Side-chain changes at the interface of a minibinder with LptE

The target is the LPS-assembly lipoprotein LptE from an Alphaproteobacteria bacterium: MKSLLALIALFSLSACVQPLPSDGMVPMPQIYGQLPKNDTLERSITLGKVSVLEDAAIGGFITPENYQEAILTALLTSGMKTRSEDKAKYTLDAELIDYDSPFAFFENTITYKARYILRQTDSGRIALDETVSIPYTAKFAESPDGAQRMRIAIAKAVRENITHMLRVLASKTHKDLSGKGKKS

The starting design is a 72-residue minibinder: MKLDLKKLDEVLEYLKKNGMTVSVEYPDGVKIFIIENEKGKVKGAIIVFDDEKRILLVFDDFKDKEEFKKSL

In silico complex, binder last:
């Protein structure tokens, strides 16, 4: 009985789980050459509010800080991050909302849902409001250790979500962003 | 893995000794080293943050990350 009580107490402290390193959440570099060139968003975005809702945190593995670091890195490497914070044309807000993880043997699939809002910095007008749901499956070959495989799946599901965000942003024309802050 | 920028040469030497090919790209002025295996598969990257005097070393494969940690 003492071992069961100790195990329950450890699960009760799951909010003290070590946050994952952000490097597993950073989009892989080969996608940057595949992004459409976007003159409108080049060097134009500052990162604003980044939040992780309780349902998305998975006991603290994902935090606003590690999610923000991954997004910031993605903006820098894609060439969209402003060089001057006071001159950024757009502000990007991000919210990691929740996840889904169906049970499966020998694999871990995580599907994160996130909302990305691009605002014109000077007016606050919403230029883009996109909700992204992207799965990642960590297979047994990535790690035979189920706990490690789950951590890999969590980090890479965030990576795939941010990667999709980059693709959405890169696809938007000046017309898409300038006169149509329609849905907020 | 976040590392001090002064570690860059050691990381590059490690990768070379372990059969990785490293190329340099400057997407919009950001210095990125692309890490590939001998078959040309991208295995990771090094992203250079000159202003903060640090690098971010990224491996796609968890085993590669763990192997690098052992070399430290």
């Amino acid at each position: 009985m003492k071992s069961l009580l100790a195990l329950i107490a450890l699960f009760s402290l799951s909010a003290c789980v070590q946050p994952l390193p952000s490097d597993g959440m950073v989009p892989m570099p080969q996608i940057y050459g595949q992004l459409p060139k976007n003159d409108t968003l080049e060097r134009s975005i500052t990162l604003g509010k980044v939040s992780v809702l309780e349902d998305a945190a998975i006991g603290g593995f994902i935090t606003p800080e590690n999610y923000q670091e991954a997004i910031l890195t993605a903006l820098l490497t894609s060439g969209m991050k402003t060089r001057s914070e006071d001159k950024a044309k757009y502000t990007l807000d991000a919210e990691l909302i929740d996840y889904d993880s169906p049970f499966a043997f020998f694999e871990n699939t995580i599907t994160y849902k996130a909302r990305y809002i691009l605002r014109q910095t000077d007016s606050g007008r919403i230029a883009l409001d996109e909700t992204v749901s992207i799965p990642y499956t960590a297979k047994f070959a990535e790690s035979p250790d189920g706990a490690q495989r789950m951590r890999i799946a969590i980090a890479k599901a965030v990576r795939e979500n941010i990667t999709h965000m980059l693709r959405v942003l890169a696809s938007k024309t000046h017309k898409d962003l300038s006169g149509k802050g329609k849905k907020s | 893995m976040k590392l001090d920028l002064k570690k860059l040469d050691e990381v590059l030497e490690y990768l070379k000794k372990n059969g990785m090919t490293v190329s340099v790209e400057y997407p919009d002025g950001v210095k990125i080293f692309i890490i590939e295996n001998e078959k040309g598969k991208v295995k990771g990257a090094i992203i250079v943050f000159d202003d903060e005097k640090r690098i971010l070393l990224v491996f796609d494969d968890f085993k590669d990350k763990e192997e690098f940690k052992k070399s430290l």

The site combines a target loop bearing Met28 and Pro29 with helical surfaces around Leu76, Thr77 and Ile152. Charged target residues, including Asp23, Arg43, Glu69, Arg83, Lys156 and Arg159, also meet the binder. All structures and binding effects described here are computed, not measured. Each round alters the template, the best design so far, and is compared with it.

The first round makes the change Asp60→Trp in a binder loop. The aspartate packs against the target's Met28, makes a backbone hydrogen bond with Lys156, and forms salt bridges with Lys156 and Arg159. The change is predicted to make binding far worse. No reliable bound arrangement emerges, plausibly because a bulky, neutral indole cannot replace a small carboxylate beside these positive charges. The starting design remains the template.

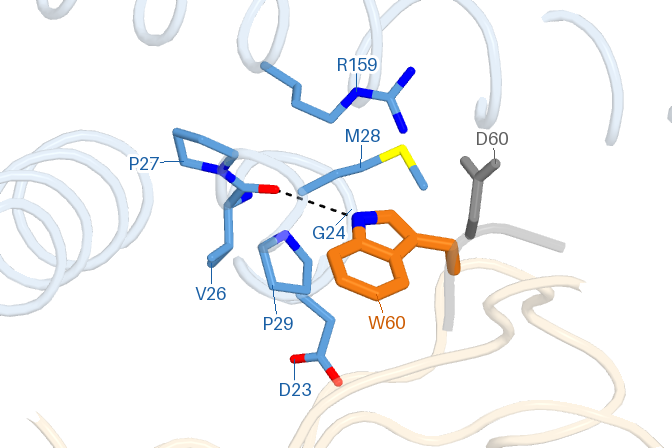
Asp60→Trp near target Met28 and Arg159, with the old side chain gray, the new one orange and target residues blue. Each close-up shows one of several predicted models, with close polar atoms joined by dashes; the discussion ignores those that don't recur across predictions.

The second round combines Leu56→Pro, in a strand that rests on the target's Asp23, with Phe62→Leu, in a helix that meets target Gln148 and Ile152. The model indicates severely impaired binding, and neither is kept. Leu62 retains both partners, but Pro56 hardly reaches Asp23, and contacts shift elsewhere, with binder Lys2 losing its salt bridge to target Glu69. Proline lacks the amide hydrogen used in strand pairing and may distort the sheet, although its effect is not isolated.

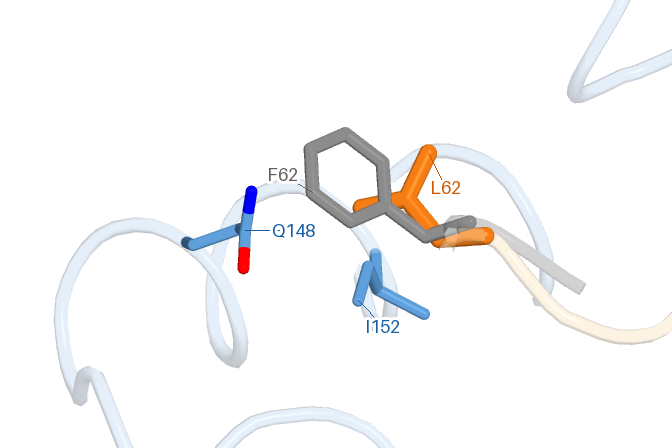
Phe62→Leu beside target Gln148 and Ile152.

The third round pairs Asp28→Ala with Leu56→Trp. The binder's Asp28 makes backbone hydrogen bonds with target Arg43 and Arg83, packs against Arg43 and Gly79, and lies near the like-charged Glu42; Leu56 rests on target Asp23. In predicted binding, this is a large step backward, and the template stands. The complex cannot be modelled with confidence. Removing an acid near arginines or crowding the strand with tryptophan could each be responsible.

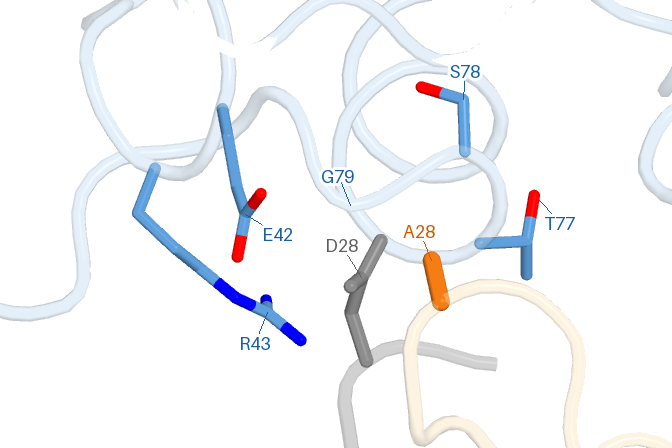
Asp28→Ala among target Glu42, Arg43 and Gly79.

The fourth round introduces Ala45→Gln at a strand position whose methyl group touches the target's Pro29. Carrying it, the binder is predicted to interact more strongly, and this variant becomes the template. Glutamine keeps the Pro29 contact and adds hydrogen bonds to the target's Tyr32 and Pro27 backbone. A moderately larger polar side chain may suit space that alanine leaves unfilled.

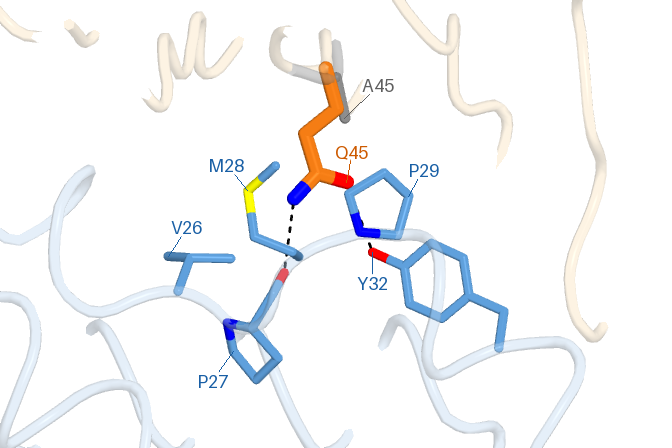
Ala45→Gln beside target Pro27, Pro29 and Tyr32.

The fifth round applies Phe62→Ser to the ring lying against target Gln148 and Ile152. The predicted outcome is a loss of affinity, so phenylalanine stays. Serine still touches Ile152, and binder Ser62 and Lys63 gain hydrogen bonds to the backbone of target Glu142 and Ala141, respectively. The contact with Gln148 disappears, however, and the new bonds apparently do not compensate.

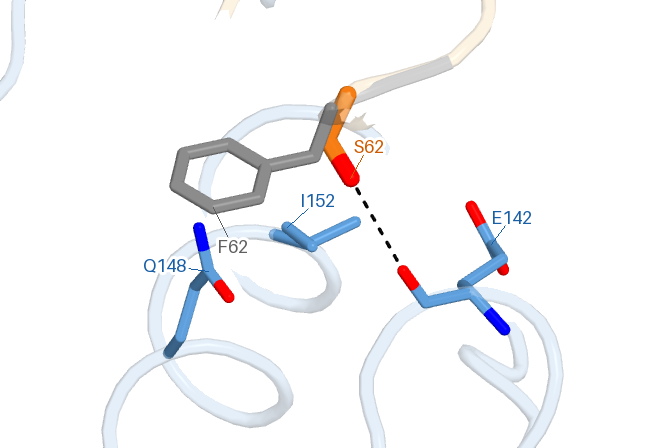
Ser62 in place of Phe62, near target Glu142, Gln148 and Ile152.

The sixth round makes the change Gln45→Asp, replacing the amide that bonds to target Pro27 and Tyr32 and packs on Pro29. Predicted binding stays about level, and the template keeps glutamine. Aspartate retains only the Pro29 packing. The hydrogen bonds therefore seem dispensable, and the advantage over alanine may owe more to size or polarity, though the contacts do not settle this.

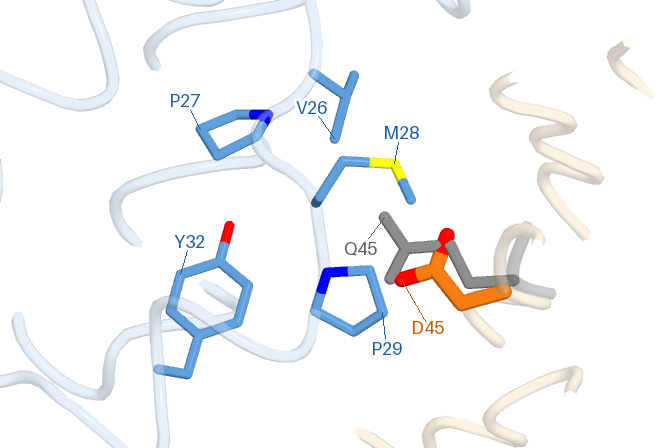
Gln45→Asp against target Pro27, Pro29 and Tyr32.

The seventh round joins Gln45→Ala, at the position facing target Pro27, Pro29 and Tyr32, with Phe62→Tyr, facing target Gln148 and Ile152. The pair is expected to make the design bind worse and is discarded. Ala45 touches only Pro29, while Tyr62 preserves the ring's packing and adds a hydrogen bond to Gln148. Undoing the earlier gain at position 45 could explain the decline, so tyrosine is not shown to be harmful.

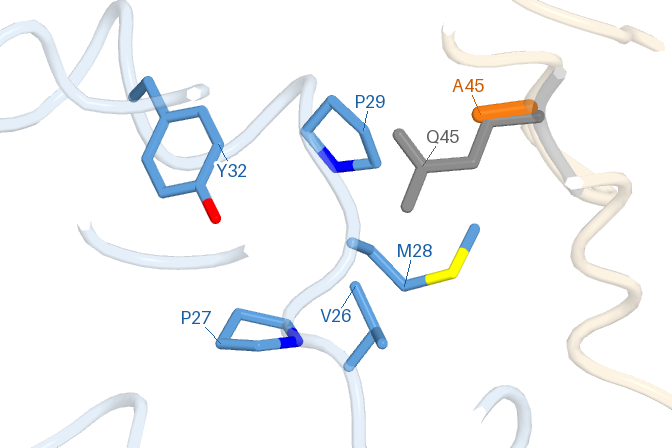
Gln45→Ala with target Pro27, Pro29 and Tyr32.

The eighth round introduces Met1→Gln and Lys2→Tyr in the binder's first strand. Met1 makes a backbone hydrogen bond with target Asp23, and Lys2 a salt bridge with target Glu69. The model reports essentially unaltered binding, and the template is retained. Gln1 preserves the backbone bond, whereas Tyr2 only grazes the target's Ser22, Glu69 and Thr73. The salt bridge may contribute little, as is common for ion pairs exposed to water.

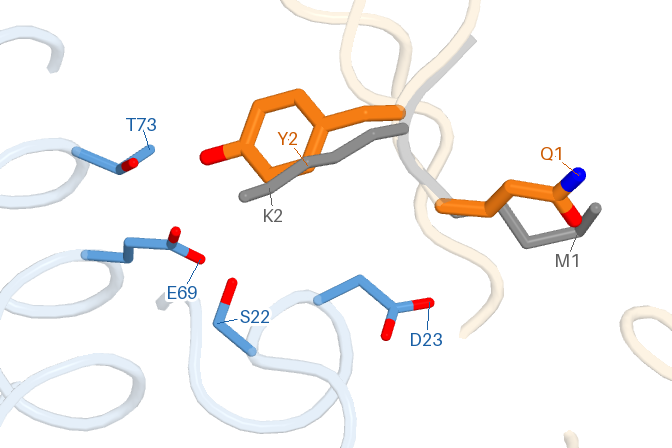
Met1→Gln and Lys2→Tyr near target Ser22, Asp23, Glu69 and Thr73.

The ninth round combines Glu25→Arg, at a strand position without persistent target contact, and Gly29→Leu, in a loop that just brushes target Arg43. For predicted binding, the pair is an improvement, and both changes enter the template. Arg25 packs against the target's Tyr32 and hydrogen-bonds to its Thr77 backbone, while Leu29 lies on target Leu76, Lys81 and Arg83. The binder's Pro27 now meets Thr77, and its Asp28 gains a salt bridge with Arg83 while moving out of close range of Glu42. Both new side chains probably cover previously unused surface, including the hydrocarbon stems of the basic residues, but their contributions cannot be separated.

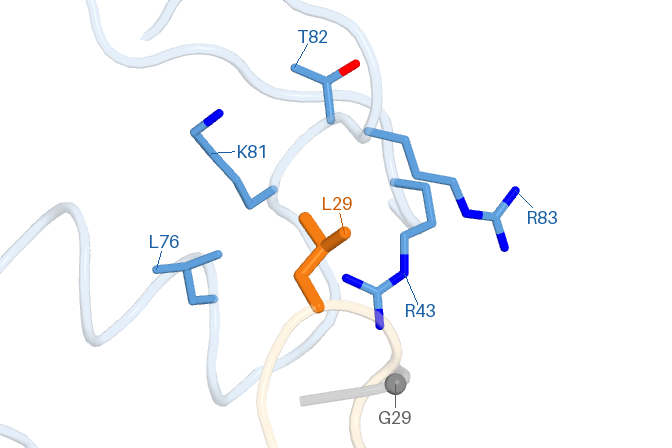
Gly29→Leu near target Leu76, Lys81 and Arg83, with the old binder superimposed on the new pose.

The tenth round applies Met1→Leu, where the backbone bonds to target Asp23, and Leu29→Thr, where the side chain covers target Leu76, Lys81 and Arg83. With these changes the modelled interaction is weaker, and both are rejected. Leu1 maintains the backbone bond, but Thr29 makes only glancing contact with target Arg43 and Arg83. Lost nonpolar packing at position 29 is the likelier cause, particularly as position 1 has already tolerated glutamine.

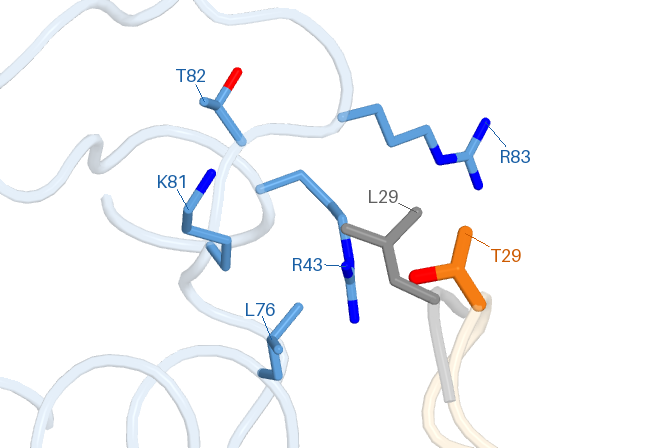
Leu29→Thr beside target Arg43, Leu76, Lys81 and Arg83.

The eleventh round pairs Ile34→Met with Val42→Leu. Both original residues pack against the target's Pro29, and the valine also touches Gln30. Affinity is predicted to fall, leaving the template unchanged. Every contact of these positions survives, and Leu42 additionally reaches target Met28, so the contacts do not explain the result. The compact, β-branched originals may simply fit better than longer, more flexible side chains.

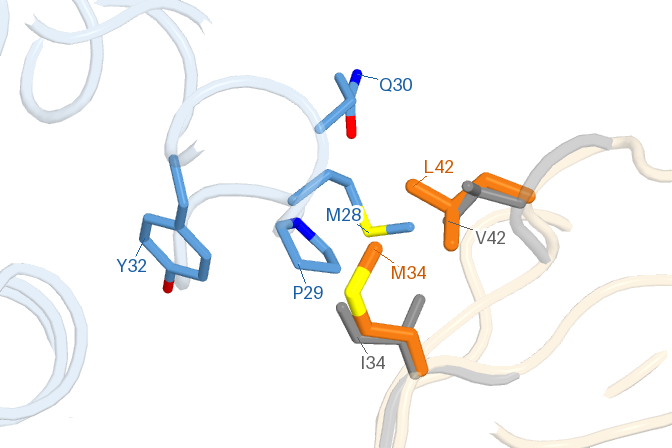
Ile34→Met and Val42→Leu around target Met28, Pro29 and Gln30.

The twelfth round makes the change Ile32→Val, shortening a strand residue that packs against target Tyr32 and Thr77. Computed binding holds roughly steady, and isoleucine is retained. Valine scarcely reaches either partner, which suggests that the extra methyl group adds little to this part of the interface.

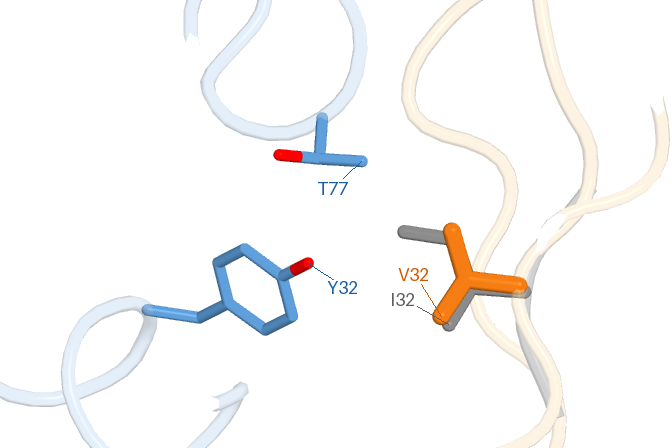
The binder's Ile32→Val opposite target Tyr32 and Thr77.

The thirteenth round introduces Ile47→Gln, at another strand position resting on target Thr77. This is predicted to make the binder a poorer partner, and it is not adopted. Glutamine still packs on Thr77 and adds a hydrogen bond to it, but binder Arg25 loses its packing on target Tyr32, and binder Leu29 no longer touches target Leu76. The amide may be costly to bury here and may unsettle the surrounding packing.

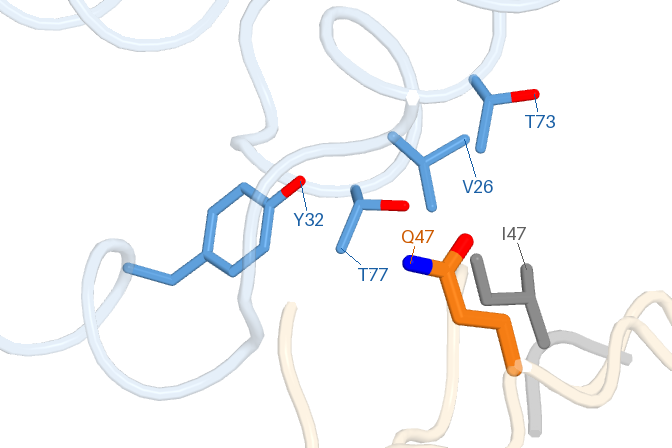
Ile47→Gln near target Tyr32, Thr73 and Thr77.

The fourteenth round applies Gln45→Arg to the residue contacting target Pro27, Pro29 and Tyr32. The model points to greatly impaired binding, so glutamine remains. No dependable pose is obtained. Since this position accepts both glutamine and aspartate, arginine is probably too long, or its positive charge unsuitable, for the space beside the target loop.

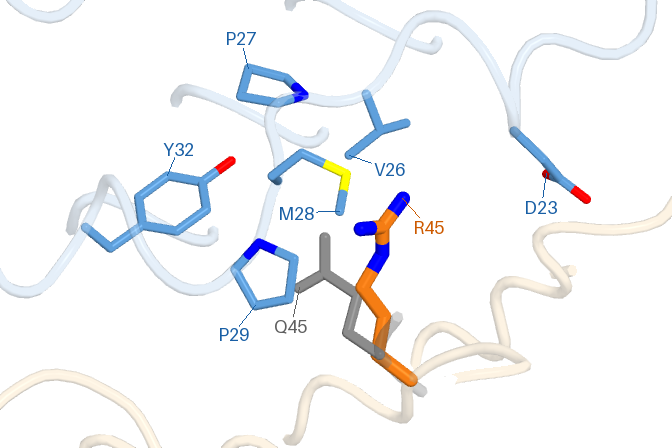
Gln45→Arg beside target Val26, Pro27, Pro29 and Tyr32.

The fifteenth round makes the change Phe62→Asp, removing the ring that lies on target Gln148 and Ile152. In predicted binding this is neither a clear gain nor a clear loss, and the template stands. Aspartate touches Ile152 and hydrogen-bonds to Gln148, so an aromatic ring seems unnecessary. Keeping some contact with Gln148 may distinguish aspartate from serine, although the two are examined on different templates.

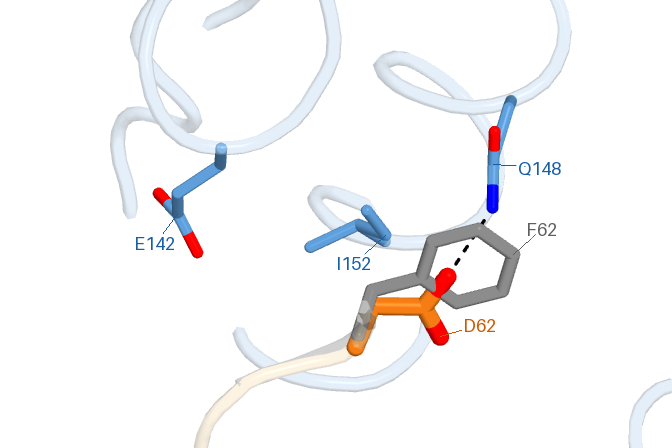
Phe62→Asp near target Glu142, Gln148 and Ile152.

The sixteenth round combines Leu57→Glu, at a strand residue only marginally in contact with target Asp23, and Phe62→Ile, opposite target Gln148 and Ile152. The resulting interaction is predicted to be far weaker, and the pair is set aside. Glu57 remains marginal, and Ile62 keeps only Ile152. The binder's Met1, Lys2 and Leu29 also lose their respective contacts with target Asp23, Glu69 and Lys81. The new acid may disturb the sheet or repel Asp23, but the lost Gln148 contact could also contribute.

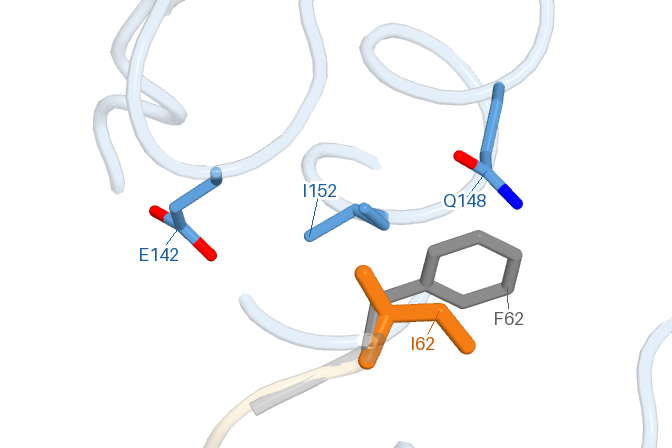
Phe62→Ile with target Glu142, Gln148 and Ile152.

The best design overall is the one from the ninth round, carrying Glu25→Arg, Gly29→Leu and Ala45→Gln. It is predicted to bind far better than the starting design, through a confidently modelled interface.

Its sequence is: MKLDLKKLDEVLEYLKKNGMTVSVRYPDLVKIFIIENEKGKVKGQIIVFDDEKRILLVFDDFKDKEEFKKSL

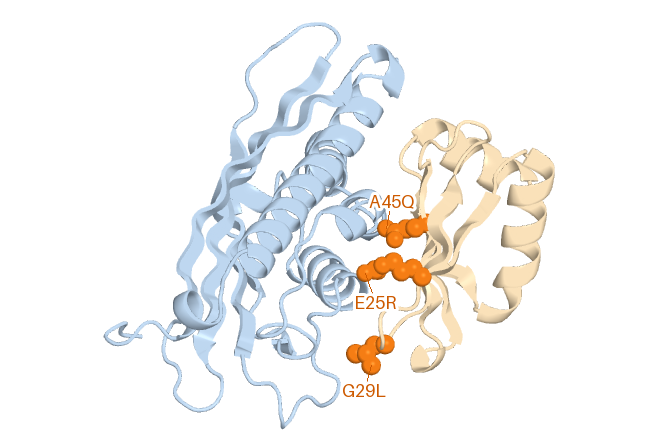
The final complex, with the target pale blue, the binder pale orange and the side chains that differ from the start as orange spheres.

Against this target, the predictions favor a nonpolar binder face with carefully placed polar groups. The binder's Ile47 suits target Thr77, and its Leu29 and Arg25, favored as a pair, extend coverage over target Leu76, Lys81, Arg83 and Tyr32. Around target Pro29, they favor the compact binder pair Ile34 and Val42, with a medium-sized polar residue at position 45. The binder's Asp60 is best kept opposite target Lys156 and Arg159, and probably its Asp28 opposite target Arg43 and Arg83, although that position is never changed alone. Binder position 62 accepts phenylalanine or aspartate, both of which reach target Gln148 and Ile152, while positions 1, 2 and 32 show some latitude.

The predictions disfavor tryptophan at binder position 60, arginine at 45, glutamine at 47 and serine at 62. Threonine at 29, proline or tryptophan at 56 and glutamate at 57 are also suspect, though each appears only alongside another change. Throughout, an added hydrogen bond is a less reliable guide to predicted affinity than whether the side chain's size and character fit its surroundings.